# Mutating a minibinder against an archease domain-containing protein

The target is an archease domain-containing protein from Bacteria candidate phyla.

Target sequence: MGRYEFLEEVALADCAVDVEGNDLDDLFATAAAALADVMVDPATVPSTVERTIALTAPQLDLLLYDWLSELIYRKDRDREVFTRAEVRVSGAGPFELTARVHGGVLDPERTALRADAKAVTFHQFALTSTDGAWRARIVIDI

Starting binder sequence: MFDFAFTDRRFRRLQRRLRRENPEEYDEFKRELLEFARANPELSDEELFYELMNDERSEFLLPFLRQ

Predicted starting complex, target first:
Amino acid sequence: MGRYEFLEEVALADCAVDVEGNDLDDLFATAAAALADVMVDPATVPSTVERTIALTAPQLDLLLYDWLSELIYRKDRDREVFTRAEVRVSGAGPFELTARVHGGVLDPERTALRADAKAVTFHQFALTSTDGAWRARIVIDI
Amino acid sequence: MFDFAFTDRRFRRLQRRLRRENPEEYDEFKRELLEFARANPELSDEELFYELMNDERSEFLLPFLRQ
């Protein structure tokens, strides 16, 4: 699992996250974990739900944007937060994502809620590869 | 800032509608917006949307901006 760090001084009204991954699969999985951690304490979400997700996009940064947006959409639709994901990213344009996501239904009596992730923003959104590692900057509207 | 809150809700509504009704145009919308955001790293999403509404590059958005 890669690393992520919440940035207090970068976004005054939003939640900014820097994400690192050893490869694209790891980066996308780590970004999903960061998104969940924005919304909840992951330790308080039981792993009772498993879903699959498949996406395509012409560019990797669009694929990442769509990936995180899909997770937010499912949280809004089904009240489910996914705290862990097994991701595979393939292709060379168009790119494809397949994932198995794990989490649970939000339970107001048991889940420690932190914030509501309303949307992934385009503000400062970036996905880069440097020195064999992948990095992303993501600003989430909460 | 009153315009930020109103602009933000319109922007999200537009995105949801494009995703639902015009997936290929939605991909182009996102690509253009990412490119514009990279050229203007200081702008928030609301500011980006405002600039795009006043720029001819967003012609494909006109049908969706008039509801």

All structures and binding outcomes here are computed from models of the complex, not measured.

## Around the target's Gln59, Asp61 and Phe122

Is predicted binding impaired by F11D+R31H in the starting binder?

Result: Yes, impaired. The binder's Phe11 packs on the target's Phe122 and its Arg31 on the target's Gln59, but the mutant cannot be placed reliably. Putting a charge beside an aromatic ring is a plausible cost, though neither mutation is isolated. The starting binder remains the incumbent, the best design so far and the one each mutant is made from and compared with.

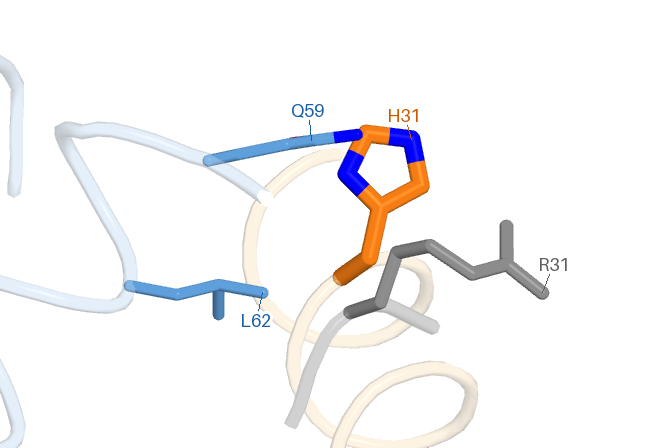
R31H near the target's Gln59 and Leu62, with the old side chain gray, the new one orange and target residues blue. Dashes in these pictures mark polar contacts in a single prediction; a bond that most other predictions lack is treated as absent in the text.

Would T7S+R38Q+E51I be expected to make the binder worse at binding or better?

Result: Neither, so the incumbent stays. The binder's Arg38, in helix 2, forms a salt bridge with the target's Asp61, whereas glutamine only grazes Asp61 and Phe125. Positions 7 and 51 make no lasting contact before or after. The salt bridge appears dispensable.

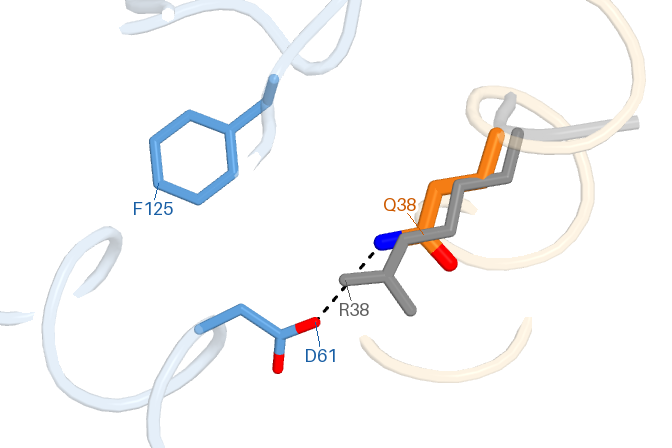
R38Q beside the target's Asp61 and Phe125.

Is modelled binding tighter or looser after F11M+A37L+L43M?

Result: Much looser, and the mutant is discarded. The binder's Phe11 and Ala37 both rest against the target's Phe122, while its loop residue Leu43 makes a backbone hydrogen bond to the target's His123. No dependable pose emerges for the mutant. All three replacements are hydrophobic, so shape may matter as much as greasiness here.

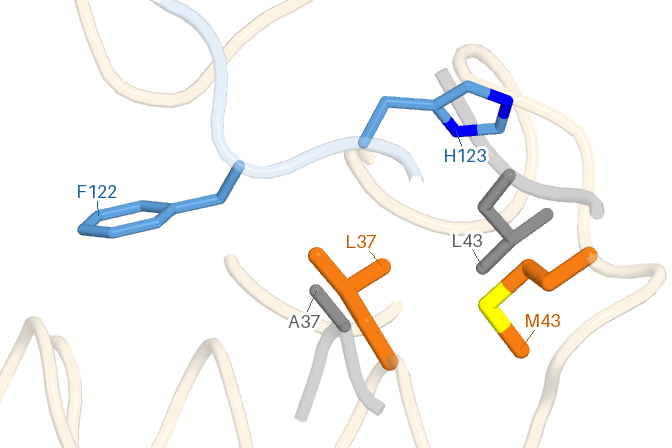
A37L+L43M beside the target's Phe122 and His123.

Does L34V favour predicted binding or disfavour it?

Result: It disfavours it, and leucine is kept. From helix 2, the binder's Leu34 packs against the target's Asp61, Leu62, Phe122 and Phe125. With valine the pose becomes uncertain. Being shorter and branched near the backbone, valine probably cannot fill the same space.

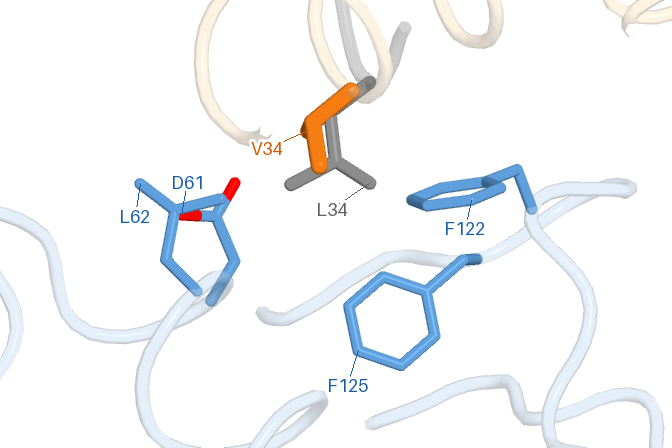
L34V among the target's Asp61, Leu62, Phe122 and Phe125.

## Along the binder's first two helices and the following loop

What is the predicted binding consequence of R19P+R31E+E42D?

Result: Reduced binding, so the incumbent holds. The binder's Arg31 packs on the target's Gln59, while its Arg19 and Glu42 only brush the target's Ser69 and His123, respectively. The mutant finds no trustworthy placement. Proline may disrupt helix 1, and Glu31 brings negative charge toward an acidic surface; either could contribute.

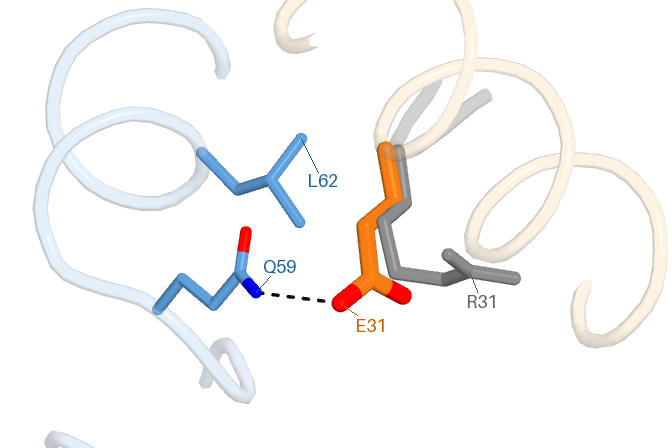
R31E near the target's Gln59 and Leu62.

Is computed binding impaired by F29Y?

Result: Yes, impaired, and the mutation is dropped. The binder's Phe29, in helix 2, has no consistent contact with the target, yet adding a hydroxyl leaves the complex poorly defined. The contacts do not explain this.

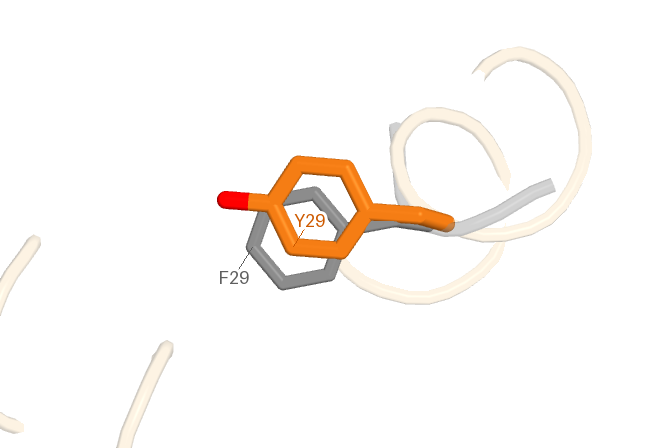
F29Y, with no target residue near enough to draw.

Hypothetically, would Q15R+E25A make predicted binding worse or better?

Result: Worse, so neither mutation is adopted here. The binder's Gln15, in helix 1, hydrogen bonds to the target's Tyr65, while its Glu25, in helix 2, makes no stable contact. The mutant's pose is too uncertain to show what arginine does instead, or which mutation is responsible.

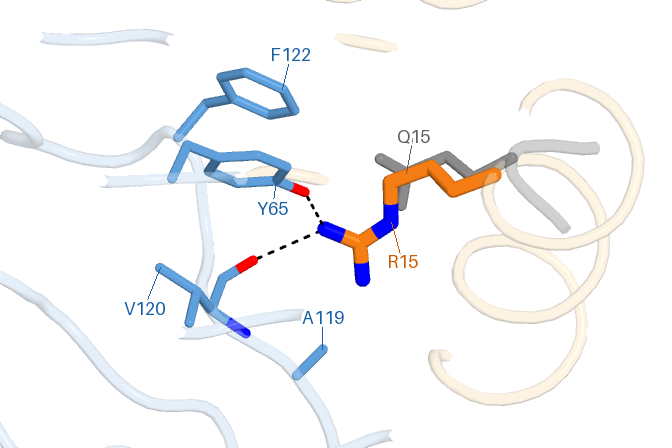
Q15R near the target's Tyr65, Ala119, Val120 and Phe122.

Is binding expected to be tighter or looser after L34Q?

Result: Much looser, and Leu34 stays. The binder no longer settles into a clear pose. Glutamine is close to leucine in size, but its polar amide probably suits the target's Leu62, Phe122 and Phe125 poorly. Together with valine, this suggests that the site needs both reach and hydrophobicity.

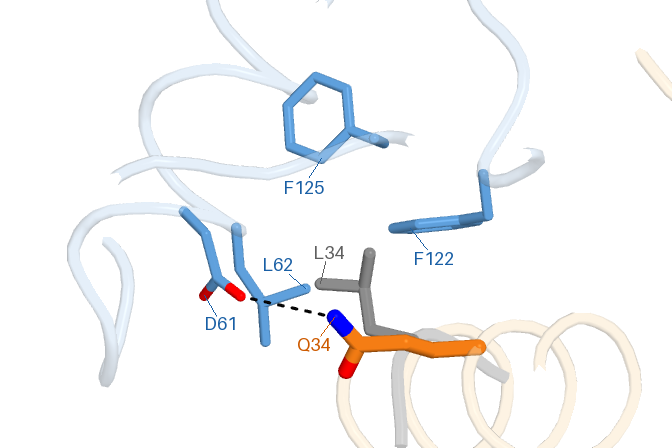
L34Q among the target's Asp61, Leu62, Phe122 and Phe125.

Does Y26H+L34A+L43A favour modelled binding or disfavour it?

Result: It strongly disfavours it, leaving the incumbent in place. The binder's Tyr26 only skims the target's Tyr65, but the alanines remove most of the Leu34 side chain and trim the loop beside the target's His123. No reliable complex results. Lost packing at position 34 would fit the earlier mutants, though the other mutations may add to it.

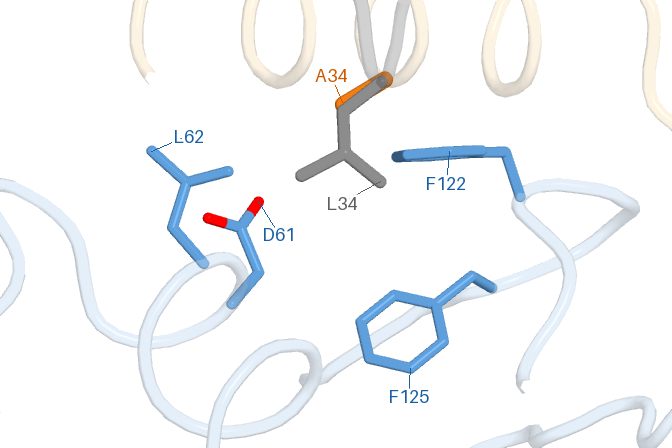
L34A, laid onto the incumbent's pose, with the target's Asp61, Leu62, Phe122 and Phe125.

How does R19Q+A37T+L43Y affect predicted binding?

Result: It reduces binding, and the mutant is set aside, its placement unresolved. The binder's Arg19 has only a glancing contact with the target's Ser69, whereas its Ala37 and Leu43 adjoin the target's Phe122 and His123. Both mutants that enlarge Ala37 and replace Leu43 fare poorly, hinting at limited room beside this target loop.

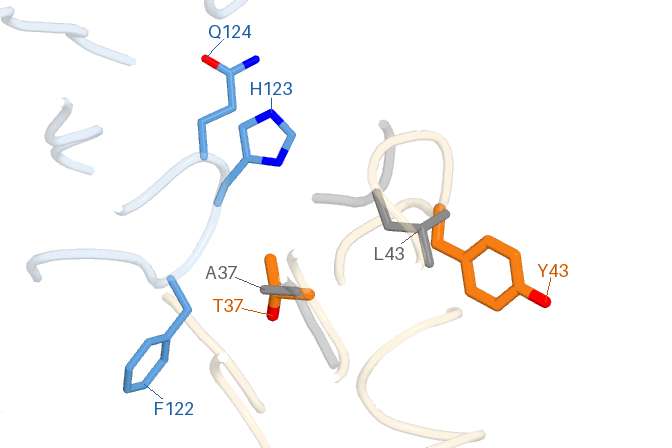
A37T+L43Y beside the target's Phe122, His123 and Gln124.

## The target's Phe122 and the surface around Asp66

Is predicted binding impaired by R16H+L33M?

Result: Not at all; it is enhanced, and this mutant becomes the incumbent. The binder's position 16, in helix 1, has no persistent contact as either residue. In helix 2, Met33 packs on the target's Phe122, as Leu33 does. Flexible methionine may fit the ring more snugly, but the contacts show no difference and neither mutation is tested alone.

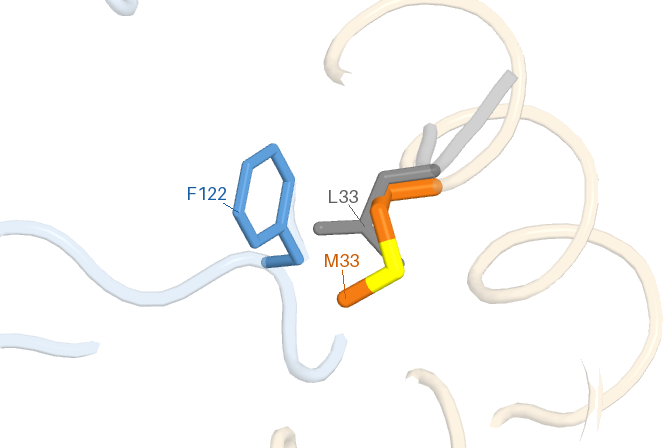
L33M against the target's Phe122.

Would E25A be expected to make this binder worse at binding or better?

Result: Better, and it is carried forward. Neither glutamate nor alanine at the binder's position 25 holds a contact with the target, but its Arg12 gains packing on the target's Lys118 and Ala119. The effect seems indirect, perhaps through alanine's preference for helices or reduced negative charge. Its earlier pairing with Q15R, on the starting binder, evidently says little about it here.

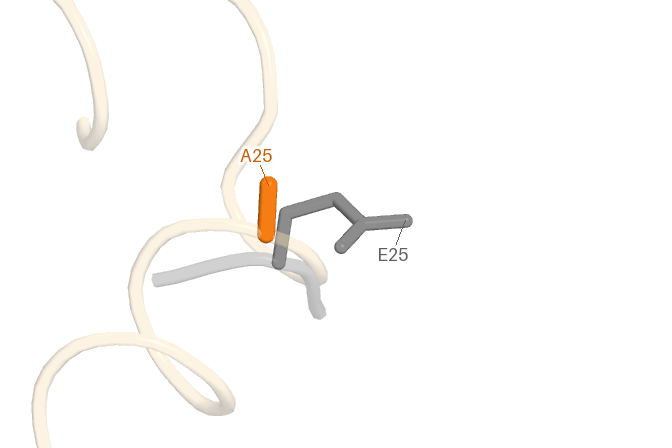
E25A, with no target residue within drawing range.

Is computed binding tighter or looser after Q15R+K30A+E46A?

Result: Tighter, making this the new incumbent. The binder's Gln15 by now only grazes the target's Tyr65 and Phe122; Arg15 instead forms a salt bridge with Asp66 and packs on Ser69. The binder's Lys30 gives up its own bridge to Asp66 and its packing on Tyr65 and Phe122, with Ala30 touching only Leu62. Position 46, in helix 3, makes no steady contact either way.

Helix 1 also gains contacts: Arg12 packs on the target's Asp141, His16 packs on Tyr73, and Arg19 hydrogen bonds to the backbone of Thr56. The binder's Asp8 no longer lies near the like-charged Asp141, though its Arg12 loses the target's Lys118 and its Phe29 loses a contact with Phe122. Removing Lys30 may free Asp66 for Arg15, which would fit the poorer showing of Q15R with lysine present, but no mutant isolates this.

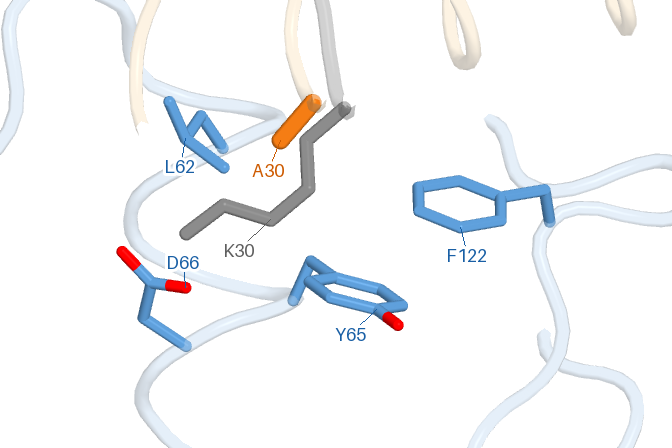
K30A near the target's Leu62, Tyr65, Asp66 and Phe122.

## The target's Pro58 to Asp66 and the binder's periphery

Does L34S+R38F favour predicted binding or disfavour it?

Result: It strongly disfavours it, and the incumbent stands. The binder's Leu34 still lies against the target's Asp61, Leu62, Phe122 and Phe125, while its Arg38 now scarcely reaches Asp61. The mutant has no convincing pose. Small, polar serine is the likelier cause, given the other substitutions at 34, although Phe38 is not tested separately.

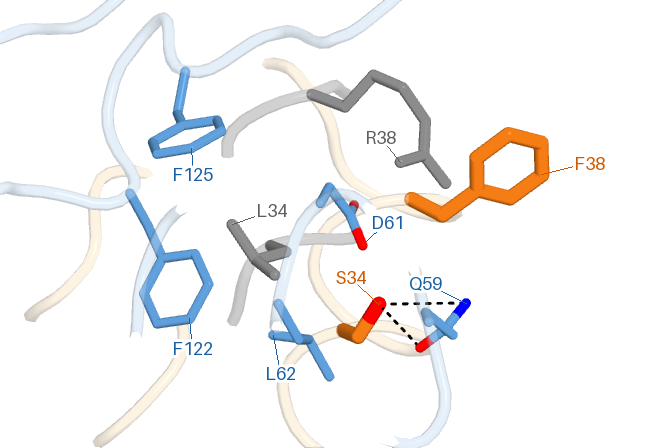
L34S+R38F near the target's Gln59, Asp61, Leu62, Phe122 and Phe125.

What is the modelled binding consequence of D27H?

Result: Greatly reduced binding, so aspartate stays. The binder's Asp27, in helix 2, packs on the target's Pro58 and Leu62, close to the like-charged Asp66. His27 packs on Ala57 and Pro58 and hydrogen bonds to Asp66, which looks attractive locally.

However, the binder's Arg15 loses its bridge to Asp66 and its packing on Ser69, and its Arg12 stops packing on Asp141. New contacts, from the binder's Arg15, Arg19 and Phe29 to the target's Tyr65, Glu70 and Phe122 respectively, apparently fail to compensate.

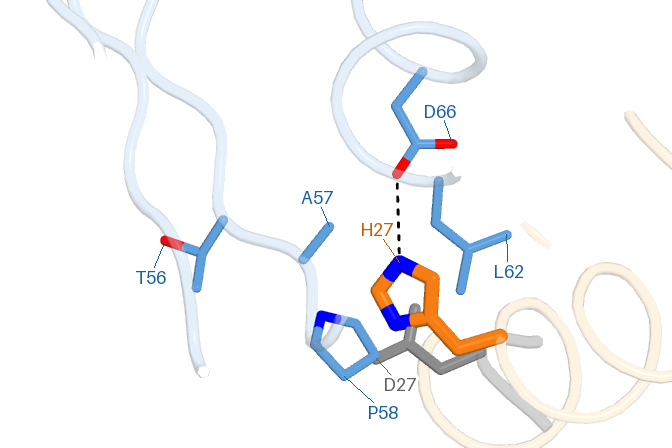
D27H near the target's Thr56, Ala57, Pro58, Leu62 and Asp66.

Is predicted binding impaired by F6I+T7S+E35D?

Result: Yes, impaired, and the mutant is not kept. None of these binder positions, two in the opening loop and one in helix 2, touches the target consistently before or after, yet the pose shifts. The binder's Arg15 again trades the target's Asp66 and Ser69 for Tyr65, its Arg12 swaps packing on Asp141 for Lys118, and its Asp8 returns close to Asp141. These changes may account for the decline, but what triggers them is unclear.

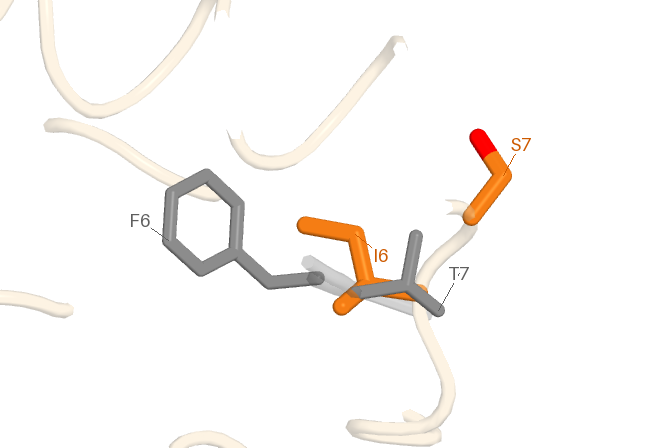
F6I+T7S, with the old binder laid onto the new pose and no target residue close enough to draw.

Hypothetically, would R20L+D27H make computed binding worse or better?

Result: Neither, and the incumbent is retained. The binder's position 20, in helix 1, makes no regular contact as either residue. His27 again packs on the target's Ala57 and Pro58 and hydrogen bonds to Asp66, this time also keeping Leu62. The binder's Arg19 and Ala30 lose packing on Asp66 and Leu62, respectively, but its Arg15 bridge survives. That may be why histidine is tolerated here, though the contacts do not show how Leu20 helps.

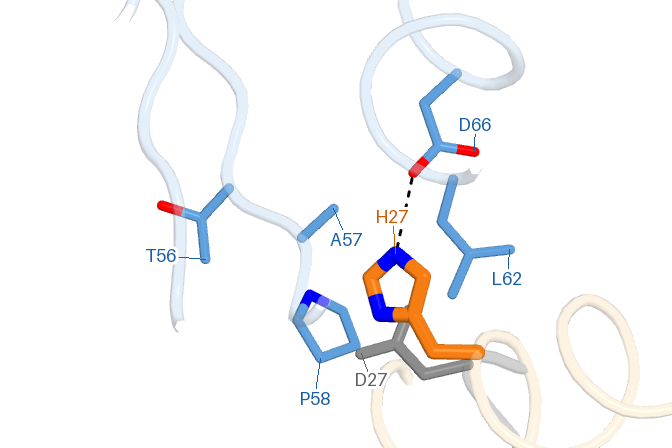
D27H, in the R20L+D27H mutant, near the target's Thr56, Ala57, Pro58, Leu62 and Asp66.

## What the target wants from a binder

The best design carries Q15R+R16H+E25A+K30A+L33M+E46A. It is predicted to bind far better than the starting binder, with a confidently modelled interface.

Final binder sequence: MFDFAFTDRRFRRLRHRLRRENPEAYDEFAREMLEFARANPELSDAELFYELMNDERSEFLLPFLRQ

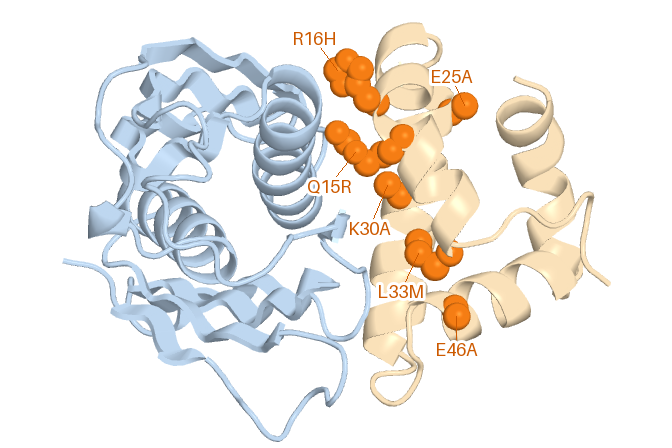
The whole final complex, with the target pale blue, the binder pale orange and side chains that differ from the start as orange spheres.

The predictions favour a hydrophobic cradle around the target's Phe122, formed by the binder's Phe11, Met33, Leu34, Ala37, Leu48 and Phe49. Leucine at 34 has the clearest support, since every mutant with a shorter or polar residue there fares worse. Less directly, the results favour an aromatic residue at 11 and a small one at 37. Alongside, the binder's Pro41, Leu43 and Asp45 make hydrogen bonds involving backbone atoms with the target's loop from Phe122 to Gln124.

The target's acidic residues are best met, in these models, by arginines on helix 1: Arg12 for Asp141, and Arg15 and Arg19 for Asp66, with a small alanine at the binder's position 30. The binder's Tyr26 also hydrogen bonds to Asp66, while its Arg38 bridge to Asp61 seems optional.

The predictions argue against disturbing the cradle or pulling Arg15 away from Asp66, even to relieve a nearby like-charge pair. They also warn against treating positions without steady target contacts as free to change, as the binder's Phe29 shows.